The target was an ATP-dependent DNA ligase family profile domain-containing protein from the TACK group.

Target sequence: MQSALKEGHEGLMAKSMTSNYSIGARGKKWFKIKPADKLDVVIIAADWGSGRRVGWLSNYHLAVRDGETGEFLVIGKTFKGLTDVEFESITKRLLEIKTRDGRYTVYVKPAIVAEVAYNEIQKSPRYKSGFALRFARISRFRDDKGPEDAVTLQRLQQLYEKQFENKARLKLEESK

Starting minibinder sequence: GELEDVIHKAEDMIYMLEDYFEDPIARDFYFRFKKILNQLESGEVEVTEEFLDEFDELFEKAEKRIEELEKNQ

Structure prediction before any mutation:
């Protein structure tokens, strides 16, 4: 019987904030009014841009480190958050640490750390990490950090579970 | 290989467009990429240079729409 009254009131806010459709695109309104969370990640690849970004690396592959194996595992990709000057600058840095080429993608030594703003961590089968960031965008590059300072997969899972626990509490409060 | 690379690129755009699903233009791109992904996974389409040119052009248009939506926040 606990918190039925509180959940009912916050349930209206939670429904408004999470949208009726749990598809990522529908969550944009809710995430715009909440301060974004941030993670330090490592760039392990980037894709060649097109259109106005022709000649620059873009769509950076954002990775966390597996604290058990040392492997870097992708948790998202983004081209958002950079100015044209920044695109040009990071392109030069990435090419200096390139390890190989794919058709669209340059793979790099895991050395460059970026602070990434995001709104939500979701489970995802598309990445070996099992997770994907929603609304990911580069906040800044962390020249003061190395790959050992990046968020671990284990920490990411804890953050994911915290999101789930918070969502479950809000639903219980709504039913009261 | 090349097929896997294109599939992953389509999946990336689909995932990105989910953030903009309230926009009808982005939603149209989402369904177009979903269709292409299904065709690639089923083998209904061959990854030719002509296909890649069309795919890359569509991809660029979708990126441009996302940029427009970001500027209008």
């Amino acid at each position: 019987m606990q918190s039925a009254l509180k959940e009912g009131h916050e349930g209206l806010m939670a429904k408004s904030m999470t949208s009726n459709y749990s598809i990522g695109a529908r969550g944009k309104k809710w995430f715009k009014i909440k301060p974004a969370d941030k993670l330090d990640v490592v760039i392990i690849a980037a894709d060649w841009g097109s259109g106005r970004r022709v000649g620059w690396l873009s769509n950076y592959h954002l990775a966390v480190r597996d604290g058990e194996t040392g492997e870097f595992l992708v948790i998202g990709k983004t081209f958002k958050g950079l100015t044209d000057v920044e695109f040009e600058s990071i392109t030069k840095r990435l090419l200096e640490i390139k390890t190989r080429d794919g058709r669209y993608t340059v793979y790099v030594k895991p050395a460059i750390v970026a602070e990434v703003a995001y709104n939500e961590i979701q489970k995802s089968p598309r990445y070996k990490s099992g997770f994907a960031l929603r609304f990911a965008r580069i906040s800044r590059f962390r020249d003061d950090k190395g790959p050992e300072d990046a968020v671990t997969l284990q920490r990411l899972q804890q953050l994911y579970e915290k999101q789930f626990e918070n969502k479950a509490r809000l639903k219980l409060e709504e039913s009261k | 290989g090349e097929l896997e690379d294109v599939i992953h690129k389509a999946e990336d755009m689909i995932y990105m467009l989910e953030d903009y699903f309230e926009d009808p233009i982005a939603r149209d791109f989402y369904f177009r990429f979903k269709k292409i992904l299904n065709q690639l996974e089923s083998g209904e389409v061959e990854v030719t240079e002509e296909f890649l040119d069309e795919f890359d052009e569509l991809f660029e248009k979708a990126e441009k729409r996302i940029e427009e939506l970001e500027k209008n926040q």

All structures and binding outcomes described here were computed by a model, and none was measured.

## Candidate 1

Lys9His replaced a lysine in binder helix 1 that rested against target Tyr104. The candidate scored above the starting design and became the running best. His9 kept the Tyr104 contact, while a shift in pose moved binder Tyr15 from target Arg126 to Gly76 and Lys77. A compact ring may have suited the neighbouring tyrosine better than a flexible, charged chain.

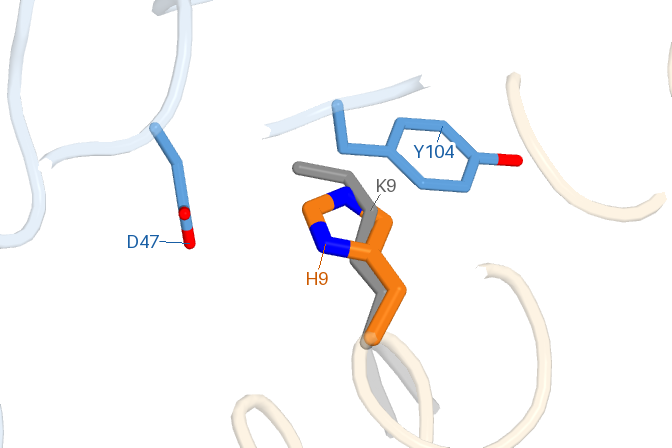
Lys9His is shown with target Asp47 and Tyr104, with the old side chain gray, the new one orange and target residues blue. Only one of the repeated predictions is pictured each time, with dashes for its possible hydrogen bonds; only those that persist from model to model count as bonds in the text.

## Candidate 2

Asp19Glu lengthened a helix 1 aspartate that formed salt bridges with target Lys80 and Arg134 and hydrogen-bonded to the Phe135 backbone. The substitution was predicted to be harmful and was dropped. Glu19 still met Arg134 and Phe135, but in a shifted pose it lacked the Lys80 bridge and the backbone bond, which probably accounted for the decline.

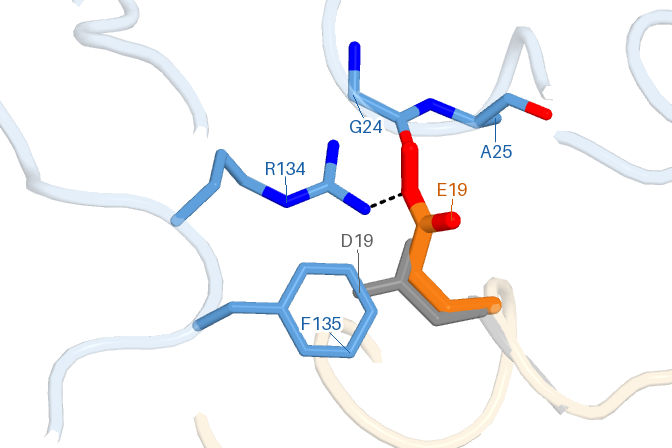
Asp19Glu is shown with target Gly24, Ala25, Arg134 and Phe135, with the old binder overlaid on the new pose.

## Candidate 3

Glu18Asp shortened a helix 1 residue that touched target Met17 and paired with Arg134, and Glu60Ala trimmed a helix 3 residue lying against target Ser50. The modelled interface deteriorated, so the running best stood. Asp18 kept the salt bridge, Ala60 only grazed the target, and binder Tyr15 lost contacts as the pose moved. That rearrangement may have been costly, but neither substitution could be blamed individually.

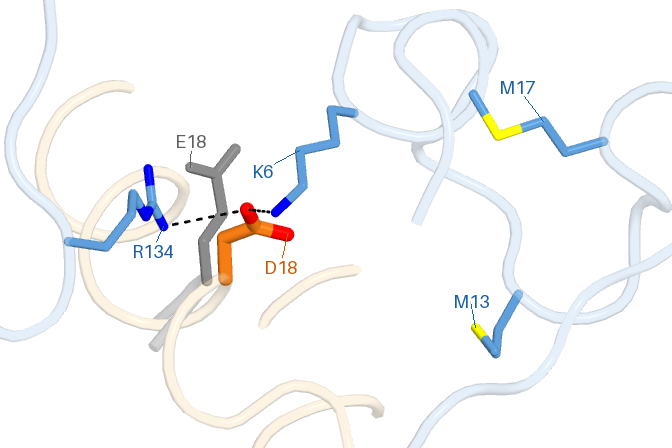
Glu18Asp is shown with target Lys6, Met13, Met17 and Arg134.

## Candidate 4

His8Glu, at a helix 1 position with no stable target contact, was combined with Asp19Glu, at the aspartate that engaged target Lys80, Arg134 and Phe135. By the model, this candidate was more likely to bind, and both substitutions were carried forward. Glu8 formed a salt bridge with target Lys77, and Glu19 now preserved all the aspartate's interactions. Comparison with candidate 2 pointed to Glu8, whose charge pairing may have steadied the helix.

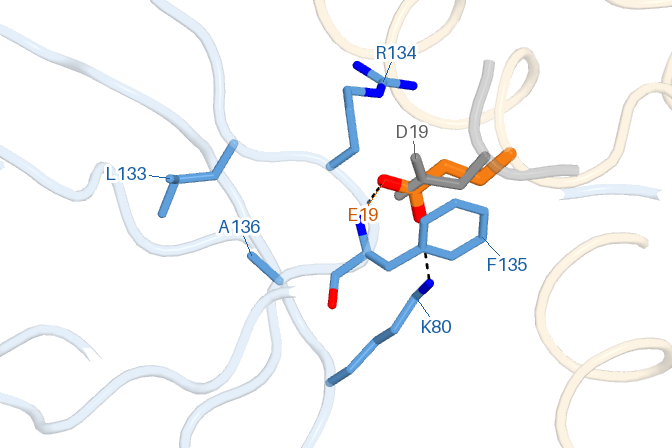
Asp19Glu is shown with target Lys80, Arg134 and Phe135.

## Candidate 5

Phe31Tyr added a hydroxyl to a helix 2 residue that made no lasting contact with the target. It was predicted to be harmless but brought no gain and was not kept. Tyr31 also stayed out of the interface, which likely explained the lack of effect.

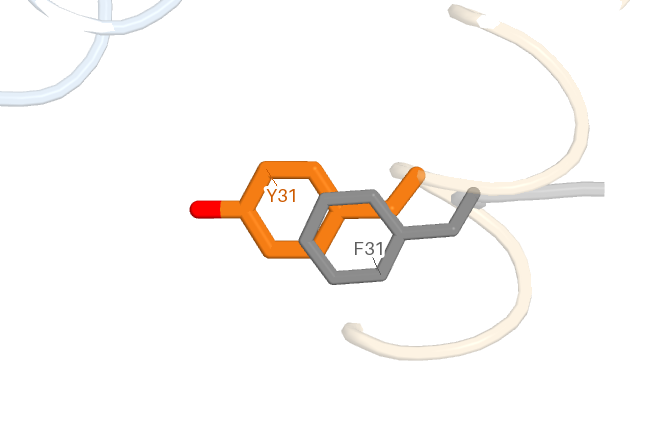
Phe31Tyr is shown, with no target residue near enough to draw.

## Candidate 6

His9Ile exchanged the ring lying against target Tyr104 for a branched aliphatic side chain. The candidate scored far below the running best and was discarded. The model could not place the binder reliably, leaving no contacts to interpret. Branching close to the backbone may have fitted poorly beside Tyr104.

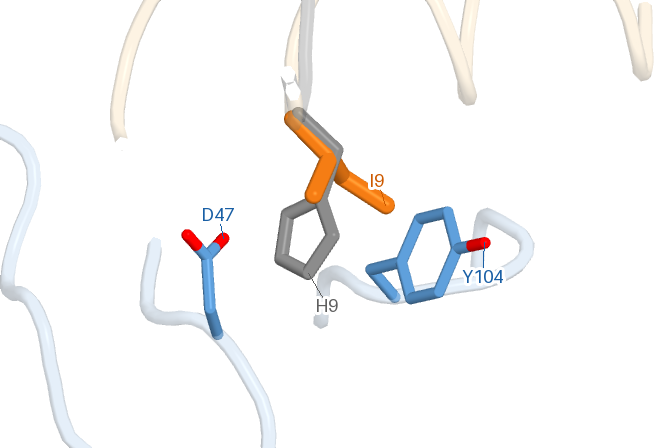
His9Ile is overlaid on the earlier pose, with target Asp47 and Tyr104.

## Candidate 7

Glu8Arg, Tyr15Phe and Glu19Asp were made together in helix 1. Glu8 had paired with target Lys77, Tyr15 had contacted target Arg126, Leu133 and Arg134, and Glu19 had engaged target Lys80, Arg134 and Phe135. The combination was predicted to be harmful and was set aside. In a shifted pose, Arg8 hydrogen-bonded to target Thr105 but sat near the positive Lys77, Phe15 lost the bond to the Leu133 backbone, and Asp19 lacked the Lys80 bridge. Charge repulsion was a plausible contributor, though it was not isolated.

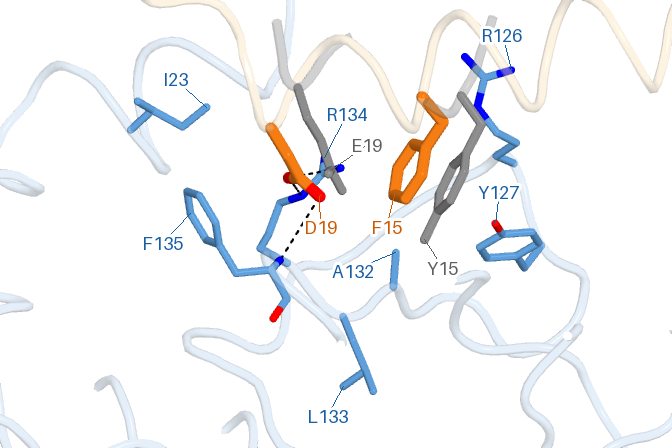
Tyr15Phe and Glu19Asp are shown with target Arg126, Ala132, Leu133, Arg134 and Phe135.

## Candidate 8

Tyr15Phe was paired with Leu52Phe in helix 3. Tyr15 had lain against target Arg126 and Arg134 and bonded to the Leu133 backbone, while Leu52 had touched target Arg103. The modelled interface deteriorated sharply, and neither substitution was kept. Both new rings still contacted those arginines, but position 15 lost its hydrogen bonds and binder Glu19 lost its bridge to Arg134. A looser hold on Arg134 may have mattered, although either substitution could have caused it.

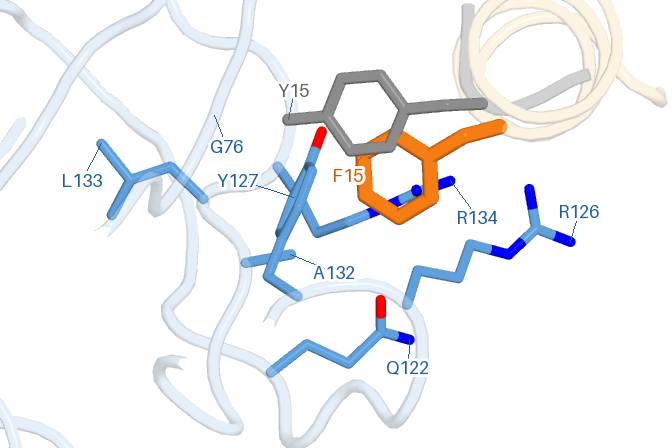
Tyr15Phe is shown with target Arg126, Ala132, Leu133 and Arg134.

## Candidate 9

His9Val removed the ring beside target Tyr104, and Glu63Tyr replaced a helix 3 glutamate that hydrogen-bonded to target Ser50 and paired with Arg53. The model rated this candidate far less likely to bind, and it was rejected. No dependable binding mode emerged. Valine branches as isoleucine does, suggesting the same difficulty as in candidate 6, but losing the charge at position 63 may also have contributed.

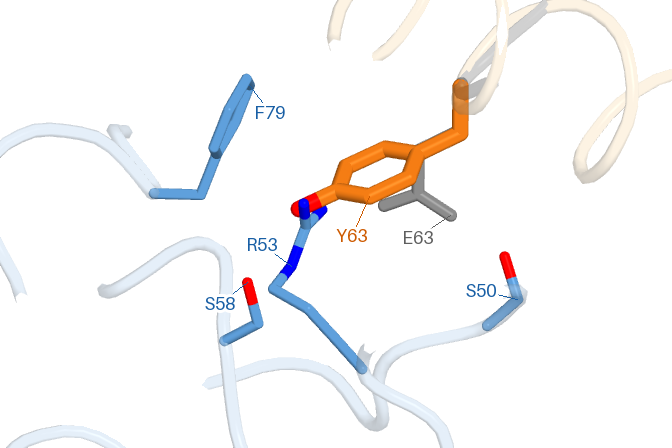
Glu63Tyr is overlaid on the earlier pose, with target Ser50, Arg53, Ser58 and Phe79.

## Candidate 10

Asp56Glu extended a helix 3 aspartate that paired with target Arg103 and both touched and hydrogen-bonded to Tyr104. It was predicted to be very harmful, so Asp56 stayed. The binder's position became too uncertain to assign contacts. Since the charge was unchanged, the site probably depended on the shorter reach of aspartate.

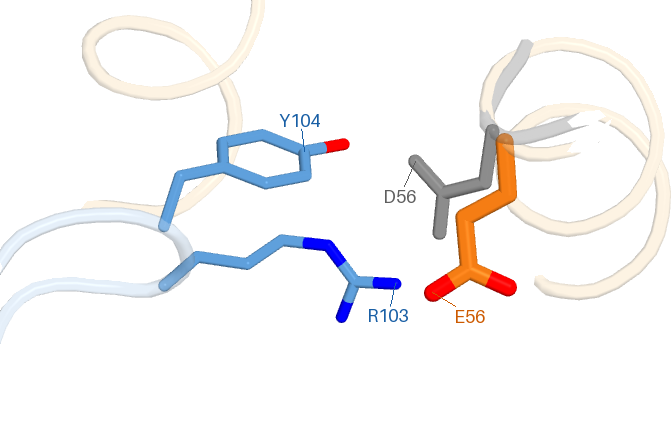
Asp56Glu is overlaid on the earlier pose, with target Arg103 and Tyr104.

## Candidate 11

Glu67Gln neutralized a helix 3 residue that leaned on target Arg52 and formed a salt bridge with Arg53. This candidate scored below the running best and went no further. Gln67 only brushed target Arg53 and Phe79, and binder Tyr15 and Glu19 lost interactions with target Arg134. The adjacent Arg52 and Arg53 apparently favored a negative partner.

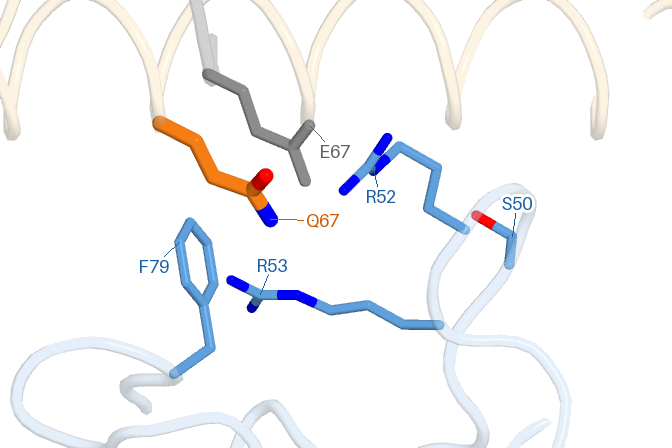
Glu67Gln is shown with target Ser50, Arg52, Arg53 and Phe79.

## Candidate 12

Glu8Ala removed the carboxylate paired with target Lys77. Binding became less likely, by the model, and Glu8 was retained. Ala8 made only marginal contact with target Arg126, and the bridges from binder Glu19 and Glu63 to target Arg134 and Arg53 also disappeared. This supported the idea that an acid here helped to seat the wider interface.

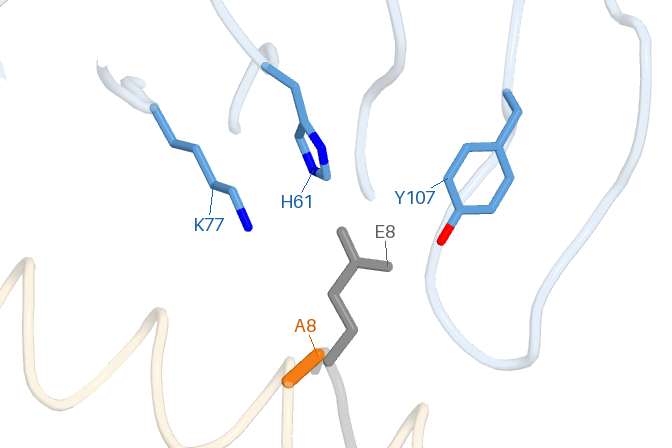
Glu8Ala is shown with target His61, Lys77 and Tyr107.

## Candidate 13

Glu11Arg, Tyr15Phe and Glu18Asp were combined in helix 1. Glu11 had made a backbone hydrogen bond to target Arg126, Tyr15 had contacted target Arg126, Leu133 and Arg134, and Glu18 had paired with Arg134. The modelled interface improved, and all three entered the running best. Arg11 lay along Arg126, Asp18 kept its salt bridge, and Phe15 gave up Leu133 but touched target Ala132 and both arginines. Binder Glu8 switched from target Lys77 to Arg126. Better packing around Arg126 may have helped, but no single substitution could be credited.

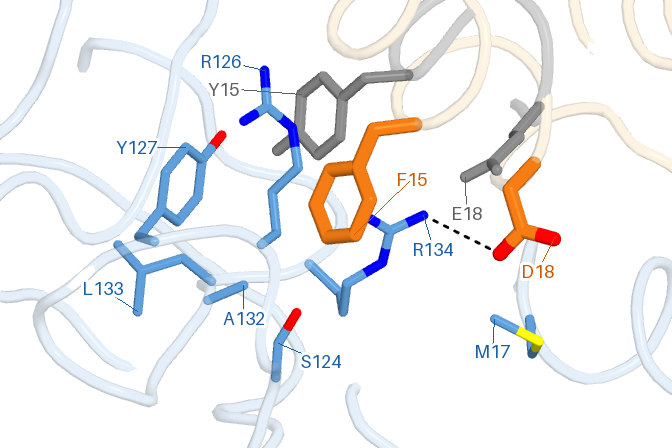
Tyr15Phe and Glu18Asp are shown with target Met17, Arg126, Ala132 and Arg134.

## Candidate 14

Arg27His altered a helix 2 residue with no persistent target contact. The candidate scored about level with the running best and was not adopted. Binder Glu8 regained its bridge to target Lys77, but His27 found no stable partner, suggesting that this position contributed little.

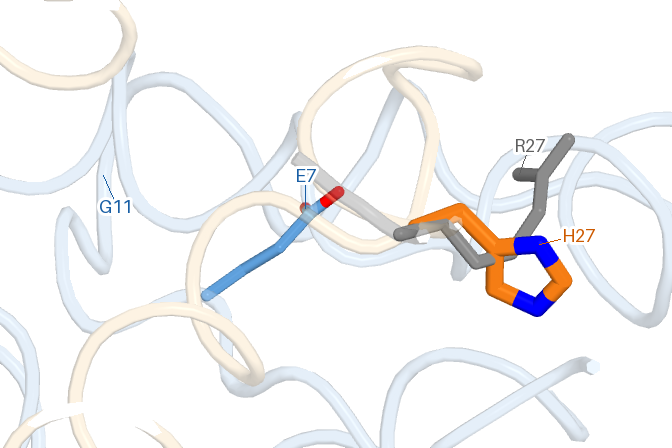
Arg27His is shown with target Glu7 and Gly11.

## Candidate 15

Glu8Phe and His9Ile placed hydrophobic side chains where Glu8 had paired with target Arg126 and His9 had touched target Tyr104. Together they were predicted to be strongly harmful and were discarded. The model found no convincing placement for the binder. Both may have contributed, since removing the acid at position 8 and introducing Ile9 had each been unfavorable alone.

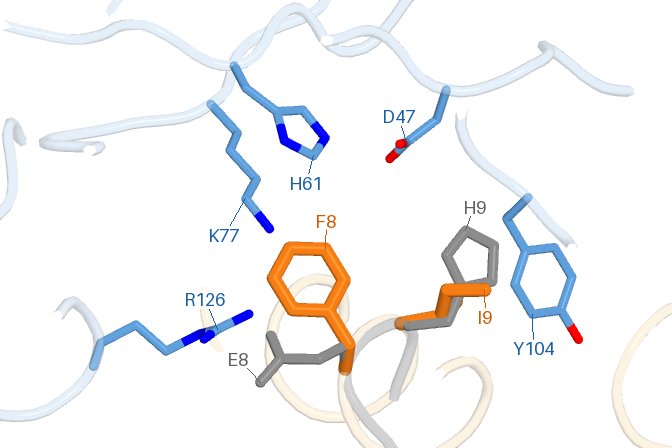
Glu8Phe and His9Ile are overlaid on the earlier pose, with target Asp47, Lys77, Tyr104 and Arg126.

## Candidate 16

Glu60Ala truncated a helix 3 glutamate that rested on target Ser50 and Gly51 and hydrogen-bonded to the Gly51 backbone. The candidate scored above the running best and replaced it. Ala60 scarcely reached Ser50 and nothing was gained elsewhere, so the contacts did not explain the result. Alanine may have stabilized the helix or avoided the cost of partly burying a charge.

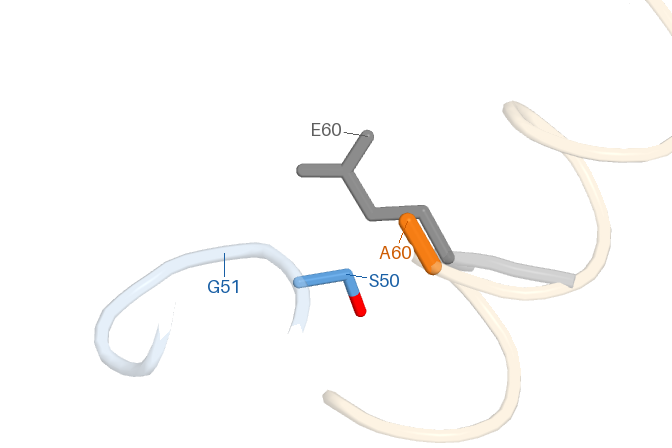
Glu60Ala is shown with target Ser50 and Gly51.

## Candidate 17

Met16Phe put an aromatic ring in place of a helix 1 methionine that touched target Phe79. The modelled interface deteriorated, and Met16 was kept. Phe16 reached target Asn59 and Lys77 as well as Phe79, but the pose shifted, and binder Phe15 lost its contact with target Arg126 and its backbone bond to Arg134. The rigid ring may have gained its contacts by displacing the helix.

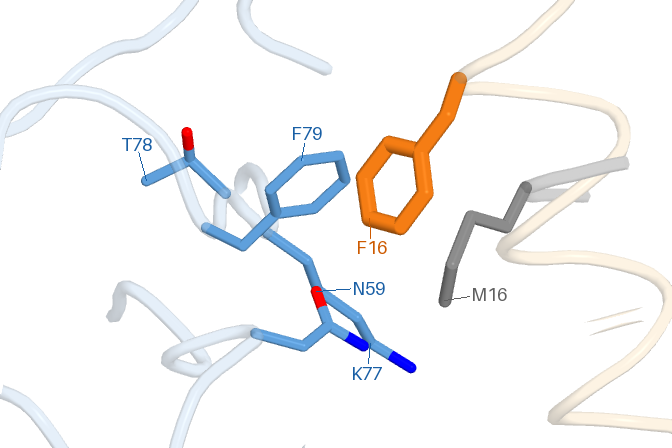
Met16Phe is shown with target Asn59, Lys77, Thr78 and Phe79.

## The resulting design

Candidate 16 was the overall best and scored far above the starting design, with a confidently predicted interface. It carried His8Glu, Lys9His, Glu11Arg, Tyr15Phe, Glu18Asp, Asp19Glu and Glu60Ala.

Final sequence: GELEDVIEHARDMIFMLDEYFEDPIARDFYFRFKKILNQLESGEVEVTEEFLDEFDELFAKAEKRIEELEKNQ

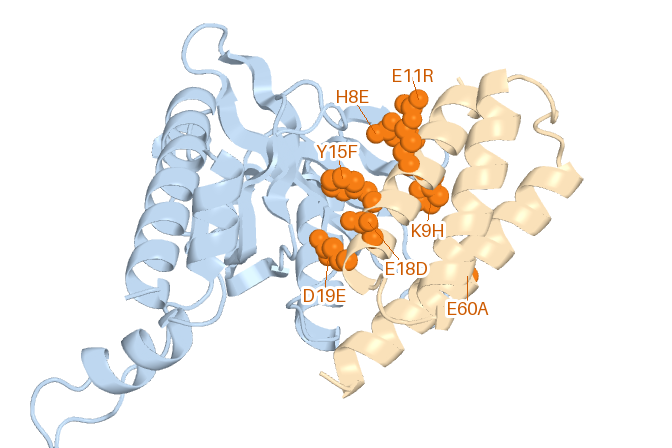
The final complex is shown with the target pale blue, the binder pale orange and side chains that differ from the start as orange spheres.

The predictions favored acidic side chains on binder helices 1 and 3, facing the target's lysines and arginines. In helix 1, Glu8 and Asp12 served the target's Lys77 and Arg126 patch, while Asp18 and Glu19 held target Arg134, with Glu19 also reaching Lys80. In helix 3, the short Asp56 met target Arg103 and Tyr104, and Glu63 and Glu67 engaged the target loop from Ser50 to Arg53. Among these charges, the model preferred histidine at position 9 against target Tyr104, flexible methionine at 16 against target Phe79, and a small alanine at 60. An aromatic ring at 15 lay against Arg126 and Arg134, although phenylalanine there was favored only alongside Arg11 and Asp18.

The predictions argued against removing the acid at binder position 8 or 67, branching near the backbone at 9, lengthening Asp56, or placing a bulky ring at 16. The substitutions tried in helix 2 made little difference. Asp19Glu and Glu60Ala each appeared in both favored and disfavored candidates, so a substitution's predicted value had to be judged with the rest of the sequence.